The target is a lysozyme inhibitor LprI family protein from Neisseriaceae, or possibly one domain of it.

Target sequence: MFALSLSAPARAYDVEIYVDPRCKGLEGIDLADCSFHLREKAEADMKKLYRRAKAYTARKRHLRESQKLWEKFAQYECASQSLSSYAAIDFSFCYVRKMQHREKEIRRMYLYGADE

Starting nanobody (VHH), numbered sequentially along the chain: QVQLQESGGGLVQPGGSLRLSCAASGSISSFNVMGWYRQTPGNQRELVATIFNNGLTLYADSLKGRFTISRENAENTVYLQMNSLKPEDTAIYYCKYQAWGGFFGFGGYWGQGTQVTVSS

Folding the sequences together gives this model.
Amino acid sequence: MFALSLSAPARAYDVEIYVDPRCKGLEGIDLADCSFHLREKAEADMKKLYRRAKAYTARKRHLRESQKLWEKFAQYECASQSLSSYAAIDFSFCYVRKMQHREKEIRRMYLYGADE
Amino acid sequence: QVQLQESGGGLVQPGGSLRLSCAASGSISSFNVMGWYRQTPGNQRELVATIFNNGLTLYADSLKGRFTISRENAENTVYLQMNSLKPEDTAIYYCKYQAWGGFFGFGGYWGQGTQVTVSS
Repeated sequence: MFALSLSAPARAYDVEIYVDPRCKGLEGIDLADCSFHLREKAEADMKKLYRRAKAYTARKRHLRESQKLWEKFAQYECASQSLSSYAAIDFSFCYVRKMQHREKEIRRMYLYGADE
Repeated sequence: QVQLQESGGGLVQPGGSLRLSCAASGSISSFNVMGWYRQTPGNQRELVATIFNNGLTLYADSLKGRFTISRENAENTVYLQMNSLKPEDTAIYYCKYQAWGGFFGFGGYWGQGTQVTVSS
């Protein structure tokens, strides 16, 4: 990690930076806005899924505790991958992917056998 | 829960200046992004300027350096200094607060909006 100076070098794209295809080709503030929008949408989808799982599962405590641990872990992982001056954008894309994966886990573990 | 208090809008002549402010209060995350959006009738809100928790700023290209976003230390207050205002800057300006990594949802919170009118 480079120094925390605001003048730290901001080279052209690092090959490690993932950009969601829905935001591909965007730069600057438009890329930022797109990343924020995608993350907010994914969070809304996750919140809806979590409420459904909570209503359905007999393992409500397990769901709550596993979700708490998952969120903390996802924060640390996505923060560790945010190496550019635009760390909040990197974090947003990382978190979107983490949420998509977590949704599959929630469906498998807490909504098994649920209709729709 | 985050509440946003916006101020600083008003009527100004072309070429004039205004300073918008937005104070965020409540459950404030140390990892957040704040920004200003604007909206004209019949259009979607557009992001005008944003400031990241590390102090980095981004601006819409259409502003051509006329607007400056800044953040006051330790107060979770952001400002938008708007100079050389033009009639096309007339819009409702909204402050937005976003925090990452919160349990049970992560929110974008919006202010109520403040009207900026630039007319001769």

All structures and outcomes here are computed predictions, and none comes from a lab measurement.

The first step, L58Y in the binder's CDR2, made the modelled interaction much weaker. Leucine had packed against target G28, I29 and Y86, whereas the tyrosine variant could not be placed on the target reliably. A larger, rigid ring may not fit there, though without a dependable pose that is only an inference. The starting design remained the parent.

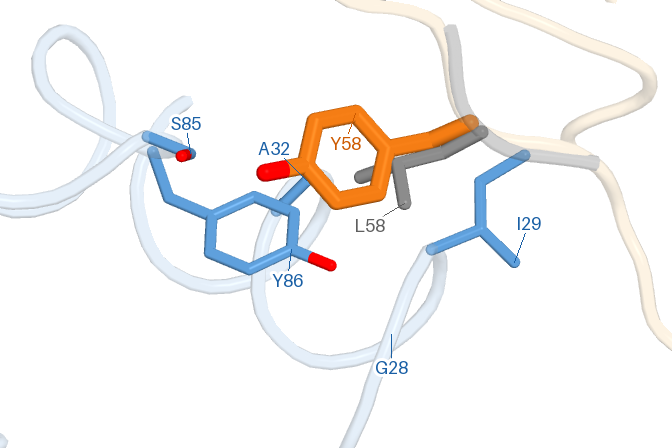
L58Y near target G28, I29 and Y86, with the variant laid onto the parent's pose, the old side chain in gray, the new one in orange and target residues in blue. Each close-up shows one of several predicted models, with close polar atoms joined by dashes; a bond that most other predictions lack is treated as absent in the text.

With F31P in CDR1, computed binding went down, and the replacement was dropped. F31 had made no consistent contact with the target, and the proline variant had no trustworthy pose, so the contacts do not explain the loss. Proline restricts the backbone and may have altered the loop.

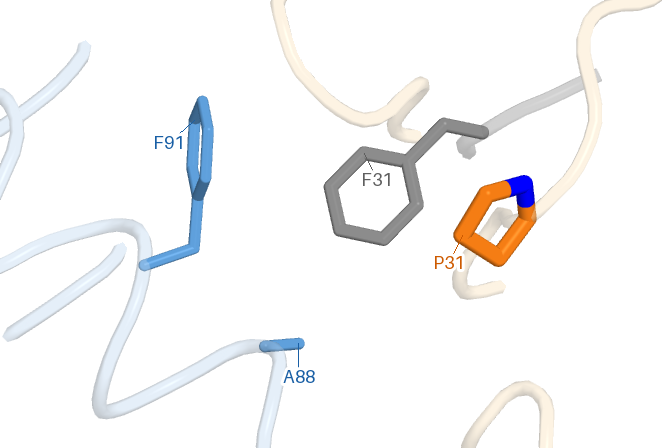
F31P with target A88 and F91.

Q98S in CDR3 gave a poorer predicted binder and was also left behind. Glutamine had rested against the ring of target F36, while with serine the position of the nanobody became uncertain. The shorter side chain probably could not reach that ring.

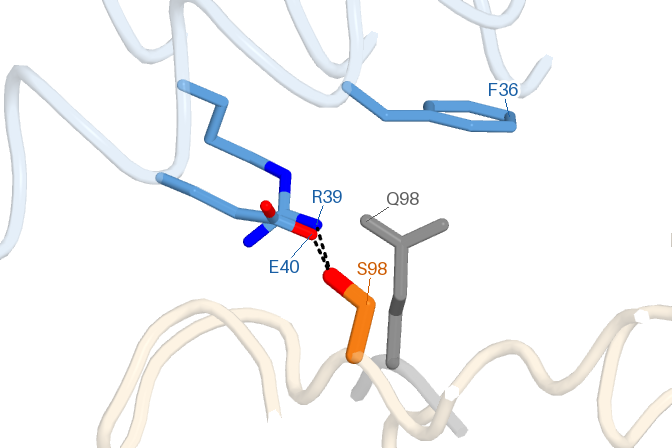
Q98S with target F36, R39 and E40.

L56K in CDR2 was predicted to boost binding, and it became the parent. Leucine had touched target Y86, and lysine lay against both S85 and Y86. Lysine can pack with its carbon chain while leaving its polar tip in water, which may suit this target loop. The pose also shifted, with binder W100 losing target R39 and binder F103 losing target E71, so the benefit may not have been purely local.

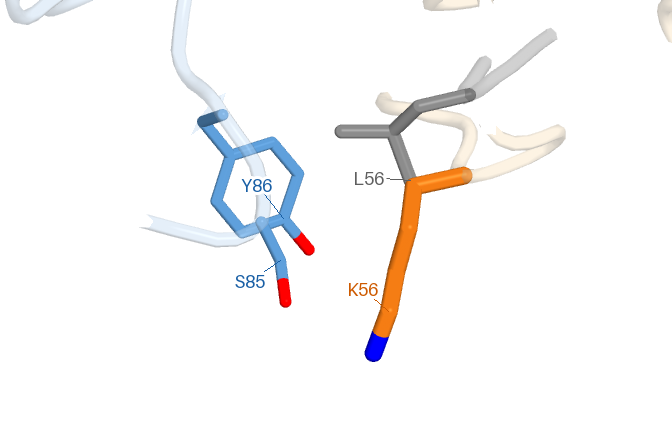
L56K with target S85 and Y86.

Y59E in CDR2 and K96D in CDR3, made together, sent computed binding sharply down. Position 59 only grazed target I29 with either side chain. Binder K96, however, had formed a salt bridge with target E40, and aspartate put a negative charge beside that glutamate. The pose moved, separating binder T50 from target I29 and binder W100 from target A88. Repulsion was the likeliest cause, although neither replacement was tested alone, and neither was kept.

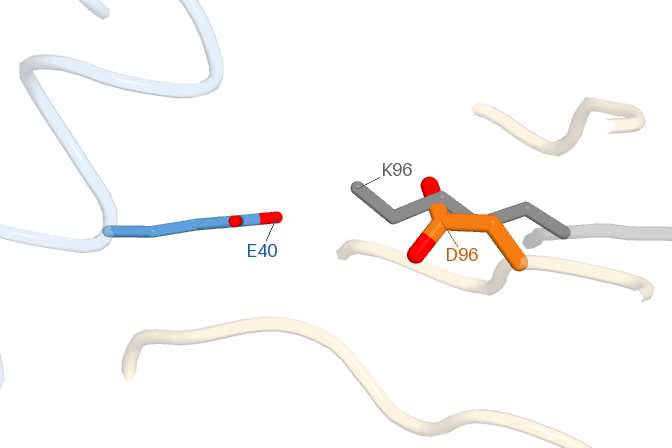
K96D with target E40.

The next step combined W100M and G108S in CDR3, and the modelled interaction got stronger. Tryptophan had packed on target A87, A88 and F91. Methionine kept A88 and F91 and reached F36 and R39, perhaps because a flexible chain follows this surface better than a broad ring. Serine at 108 donated a hydrogen bond to target E40, which glycine had hardly touched. Binder F31 also settled onto target A88 and F91. The credit cannot be divided between the two replacements, and both went into the new parent.

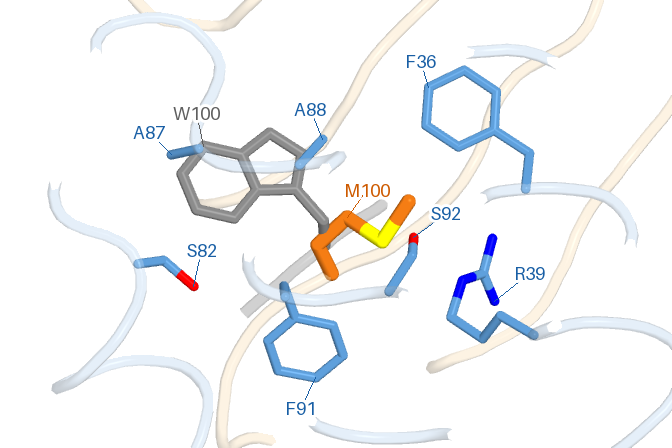
W100M with target F36, R39, A87, A88 and F91.

K56S in CDR2 left computed binding about the same, so the parent kept its lysine. Serine touched target S85 and Y86 just as lysine had. This suggests that the earlier gain at this position required neither a positive charge nor a long chain, and that a small polar residue could serve as well.

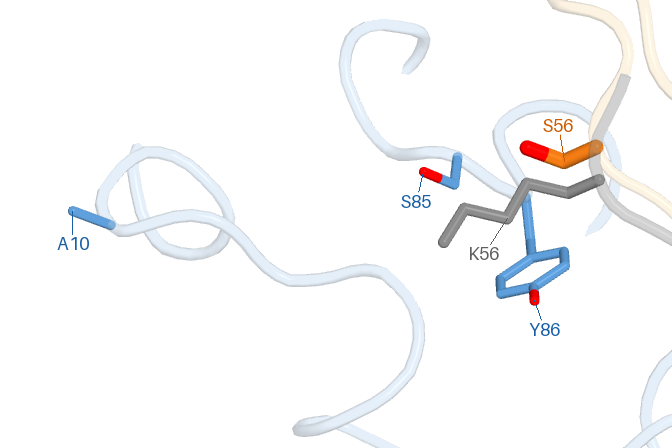
K56S with target S85 and Y86.

G101I in CDR3 was expected to enhance affinity and was carried forward. In the parent, glycine made only glancing contact with target Q75. Isoleucine packed against Q75 and Y76, and the backbone of binder G102 gained a hydrogen bond to Q75. Covering this stretch of helix with a branched hydrophobic side chain apparently outweighed the loss of contact between binder M100 and target F36.

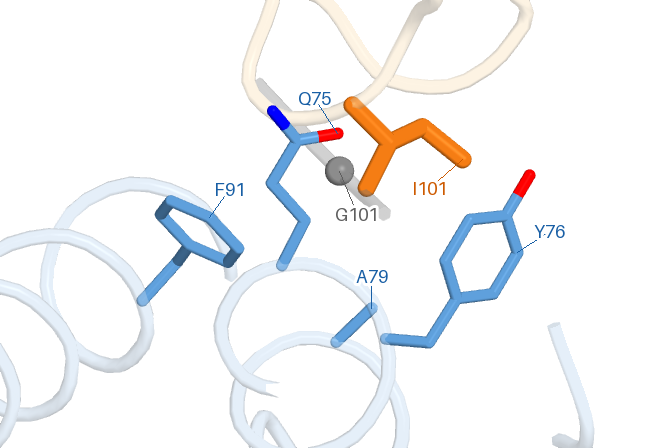
G101I with target Q75, Y76, A79 and F91.

L58S in CDR2 produced a far poorer predicted binder, and leucine stayed. Its packing on target G28, I29 and Y86 gave way to an unreliable pose, as it had with tyrosine. Serine offers little nonpolar surface to lay against an isoleucine and an aromatic ring. With both a larger and a smaller residue faring badly, the site seemed to need a close hydrophobic fit.

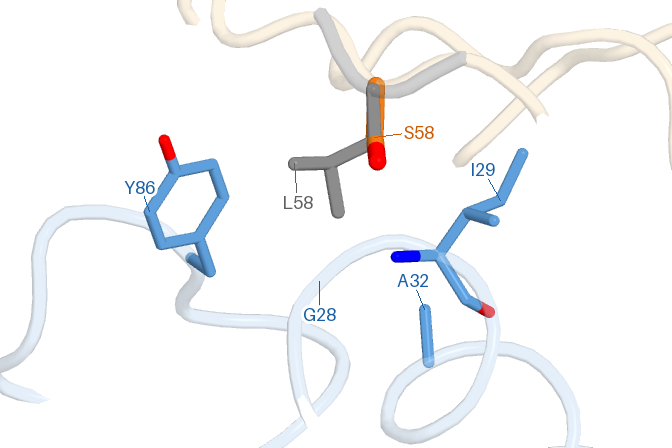
L58S near target G28, I29, A32 and Y86, with the variant laid onto the parent's pose.

I101W in CDR3 was predicted to diminish binding and was not adopted. Tryptophan retained isoleucine's contacts with target Q75 and Y76 and extended to A79, but binder F31 lost its own contact with A79. The large ring may have intruded on space that CDR1 was already using. Isoleucine thus seemed big enough to cover the helix without crowding a neighbor.

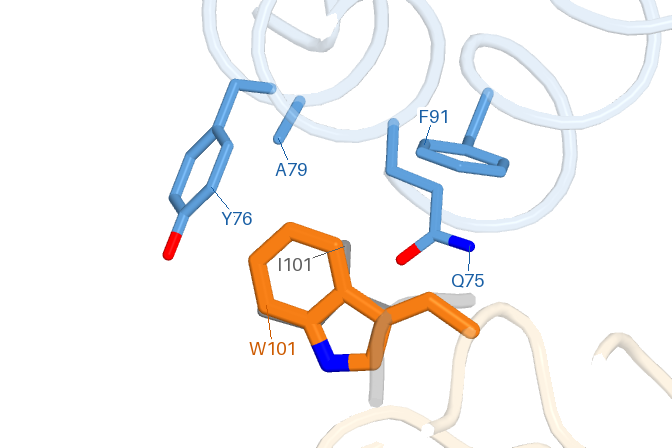
I101W with target Q75, Y76, A79 and F91.

When N54D in CDR2 was paired with F106L in CDR3, the modelled interaction got weaker. Asparagine had hydrogen bonded to the backbone of target S85, which aspartate only brushed, possibly because it lacks the amide's hydrogen bond donor. Phenylalanine had packed on target E43, Q75 and Y95, while the smaller leucine found no lasting contact. Either loss could account for the result, and the parent was unchanged.

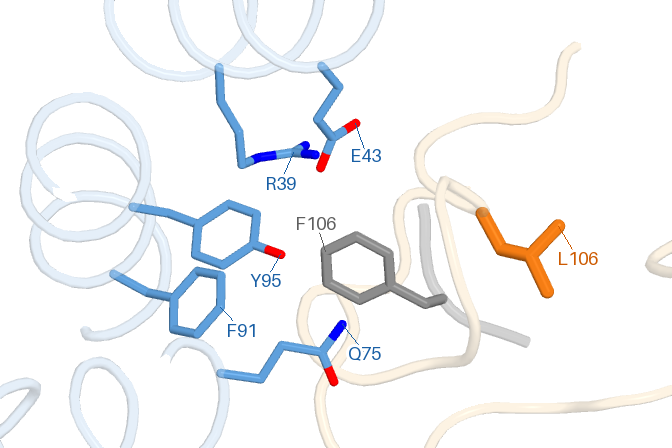
F106L with target E43, Q75 and Y95.

K56F in CDR2 together with M100W in CDR3 was expected to reduce affinity greatly, and the pair was discarded. Phenylalanine at 56 touched target S85 and Y86, as lysine had. Methionine at 100 had packed on target R39, A88 and F91, but tryptophan sat against E71, Q75, F91 and Y95, hydrogen bonding to Q75. Binder F106 gained target F91, while binder F31 lost target A79 and A88 and binder F52 lost target F36. The bulky ring at 100 may have disturbed the surrounding packing, but a contribution from K56F cannot be excluded.

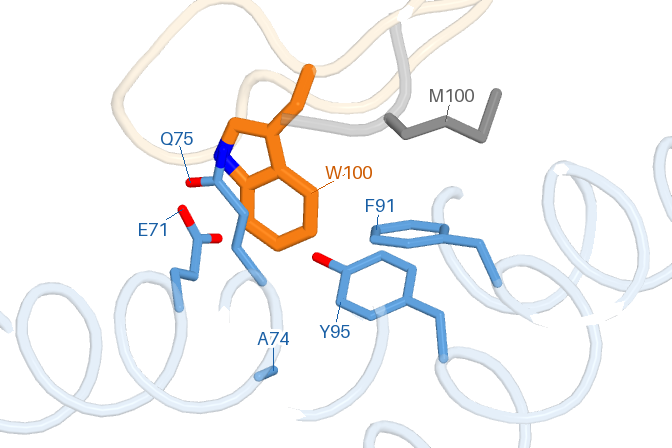
M100W near target E71, Q75, F91 and Y95, with the old binder laid onto the new pose.

Computed binding fell with F31I in CDR1, so phenylalanine was retained. By now its ring lay across target A79, S82, A87, A88 and F91, whereas isoleucine held no stable contact. Binder I101 picked up target A79 and binder F106 picked up target F91, without making up the difference. Hydrophobicity alone was apparently insufficient, and the ring's reach and flat face probably mattered.

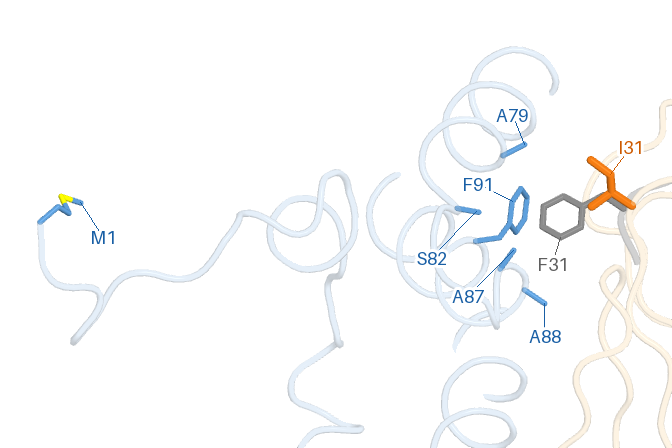
F31I with target A79, S82, A87, A88 and F91.

L58F in CDR2 greatly weakened the modelled interaction and was set aside. Once again, replacing the leucine that packed on target G28, I29 and Y86 left no dependable pose. Phenylalanine is hydrophobic and lacks tyrosine's hydroxyl, so that group alone was unlikely to explain the earlier loss. All three replacements were consistent with a site that favors leucine's size and shape.

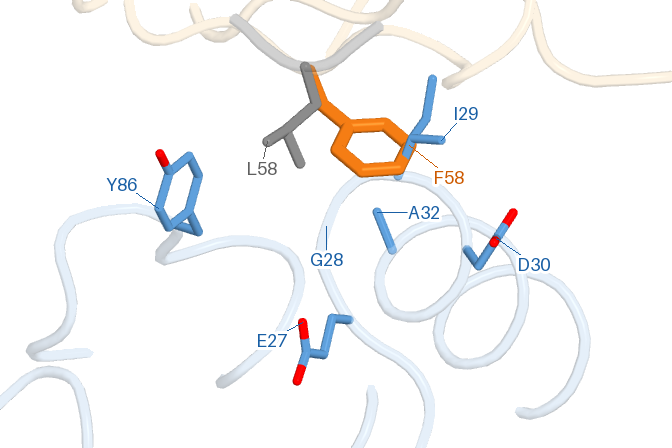
L58F near target G28, I29, A32 and Y86, with the variant laid onto the parent's pose.

M100H in CDR3 made a poorer predicted binder than the parent, which stayed in place. Histidine kept methionine's contacts with target A88 and F91 but not the one with R39. Binder F31 came away from target A79, A87 and A88, although binder I101 gained target A79 and binder F106 gained target F91. A stiffer, more polar side chain at 100 seemed to interfere with the seating of F31.

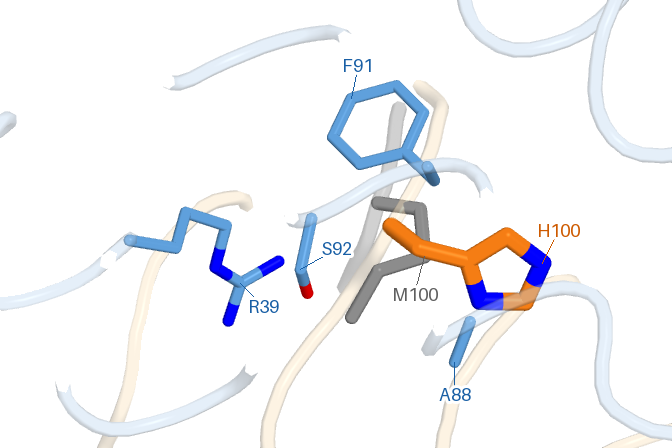
M100H with target R39, A88, F91 and S92.

The combination of F31S in CDR1 and A99L in CDR3 was predicted to diminish binding and was not kept. Serine preserved none of phenylalanine's packing on target A79, S82, A87, A88 and F91. Alanine at 99 had made no consistent contact, and with leucine there, the backbones of binder residues 99 and 100 hydrogen bonded to target R39. Meanwhile, binder F106 lost target Q75 and Y95, and binder S108 stopped packing on target E40. Removing the ring probably hurt, given the F31I result, but the effect of A99L alone remained unknown.

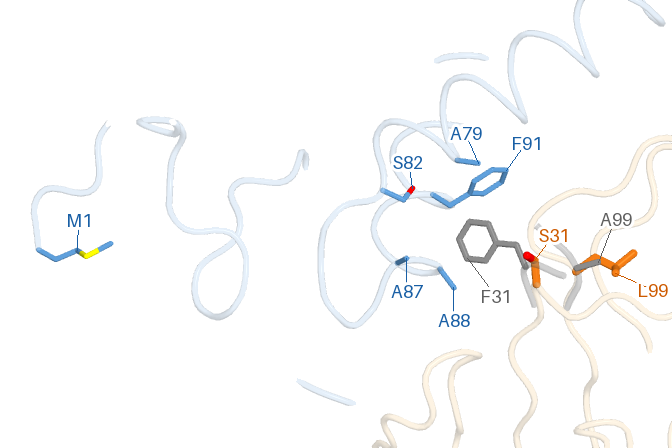
The F31S and A99L step, shown with target A79, S82, A87, A88 and F91.

After M100D in CDR3, computed binding dropped steeply, and methionine was kept. In place of its packing on target R39, A88 and F91, aspartate only skimmed A88 and F91. Binder F31 again lost target A79, A87 and A88, while binder I101 gained target A79 and F91. A short, charged side chain is presumably a poor match for this largely nonpolar patch, and it formed no salt bridge with target R39 to compensate.

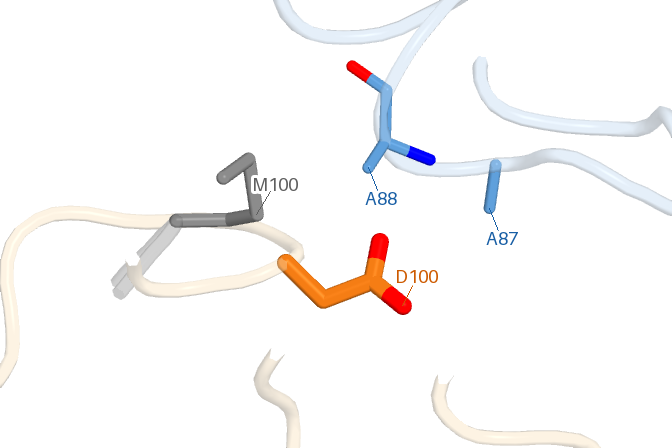
M100D near target A87 and A88, with the old binder laid onto the new pose.

The best design overall carried L56K, W100M, G101I and G108S. It was a far better predicted binder than the starting nanobody, and its interface was modelled with confidence.

Final sequence: QVQLQESGGGLVQPGGSLRLSCAASGSISSFNVMGWYRQTPGNQRELVATIFNNGKTLYADSLKGRFTISRENAENTVYLQMNSLKPEDTAIYYCKYQAMIGFFGFGSYWGQGTQVTVSS

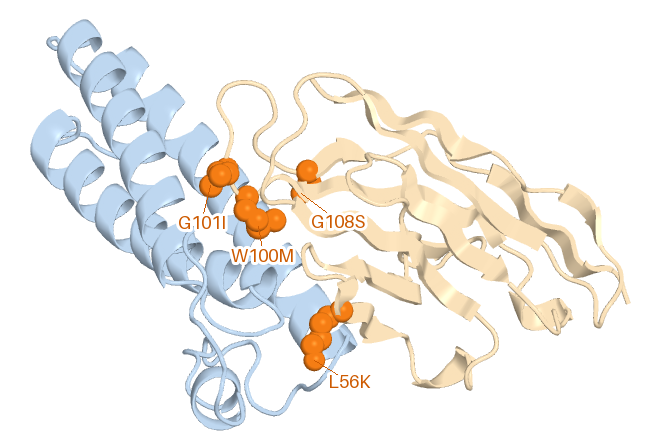
The whole final complex, with the target in pale blue, the binder in pale orange and the side chains that differ from the start as orange spheres.

For this target, the predictions favor closely fitted hydrophobic packing. Binder position 58 did best with leucine against target G28, I29 and Y86. Around target A88 and F91, the preferred arrangement was phenylalanine at binder 31 and flexible methionine at 100, with isoleucine at 101 covering target Q75 and Y76. Glutamine at binder 98 was favored over serine against target F36.

Among polar contacts, the predictions favor binder K96 and S108 facing target E40, and N54 bonding to the backbone of target S85. These residues, like binder F106 on target E43, Q75 and Y95, were only changed in pairs, so their individual value is less certain. Binder 56 accepted lysine or serine. Binder V33, Y37, L47, T50 and F52 also contacted the target but were never varied.

The predictions argue against an aromatic ring or serine at binder 58, giving up the ring at 31, histidine or aspartate at 100, tryptophan at 101, and probably tryptophan at 100 or a negative charge facing target E40. New contacts tended not to help when they came at the cost of F31's packing.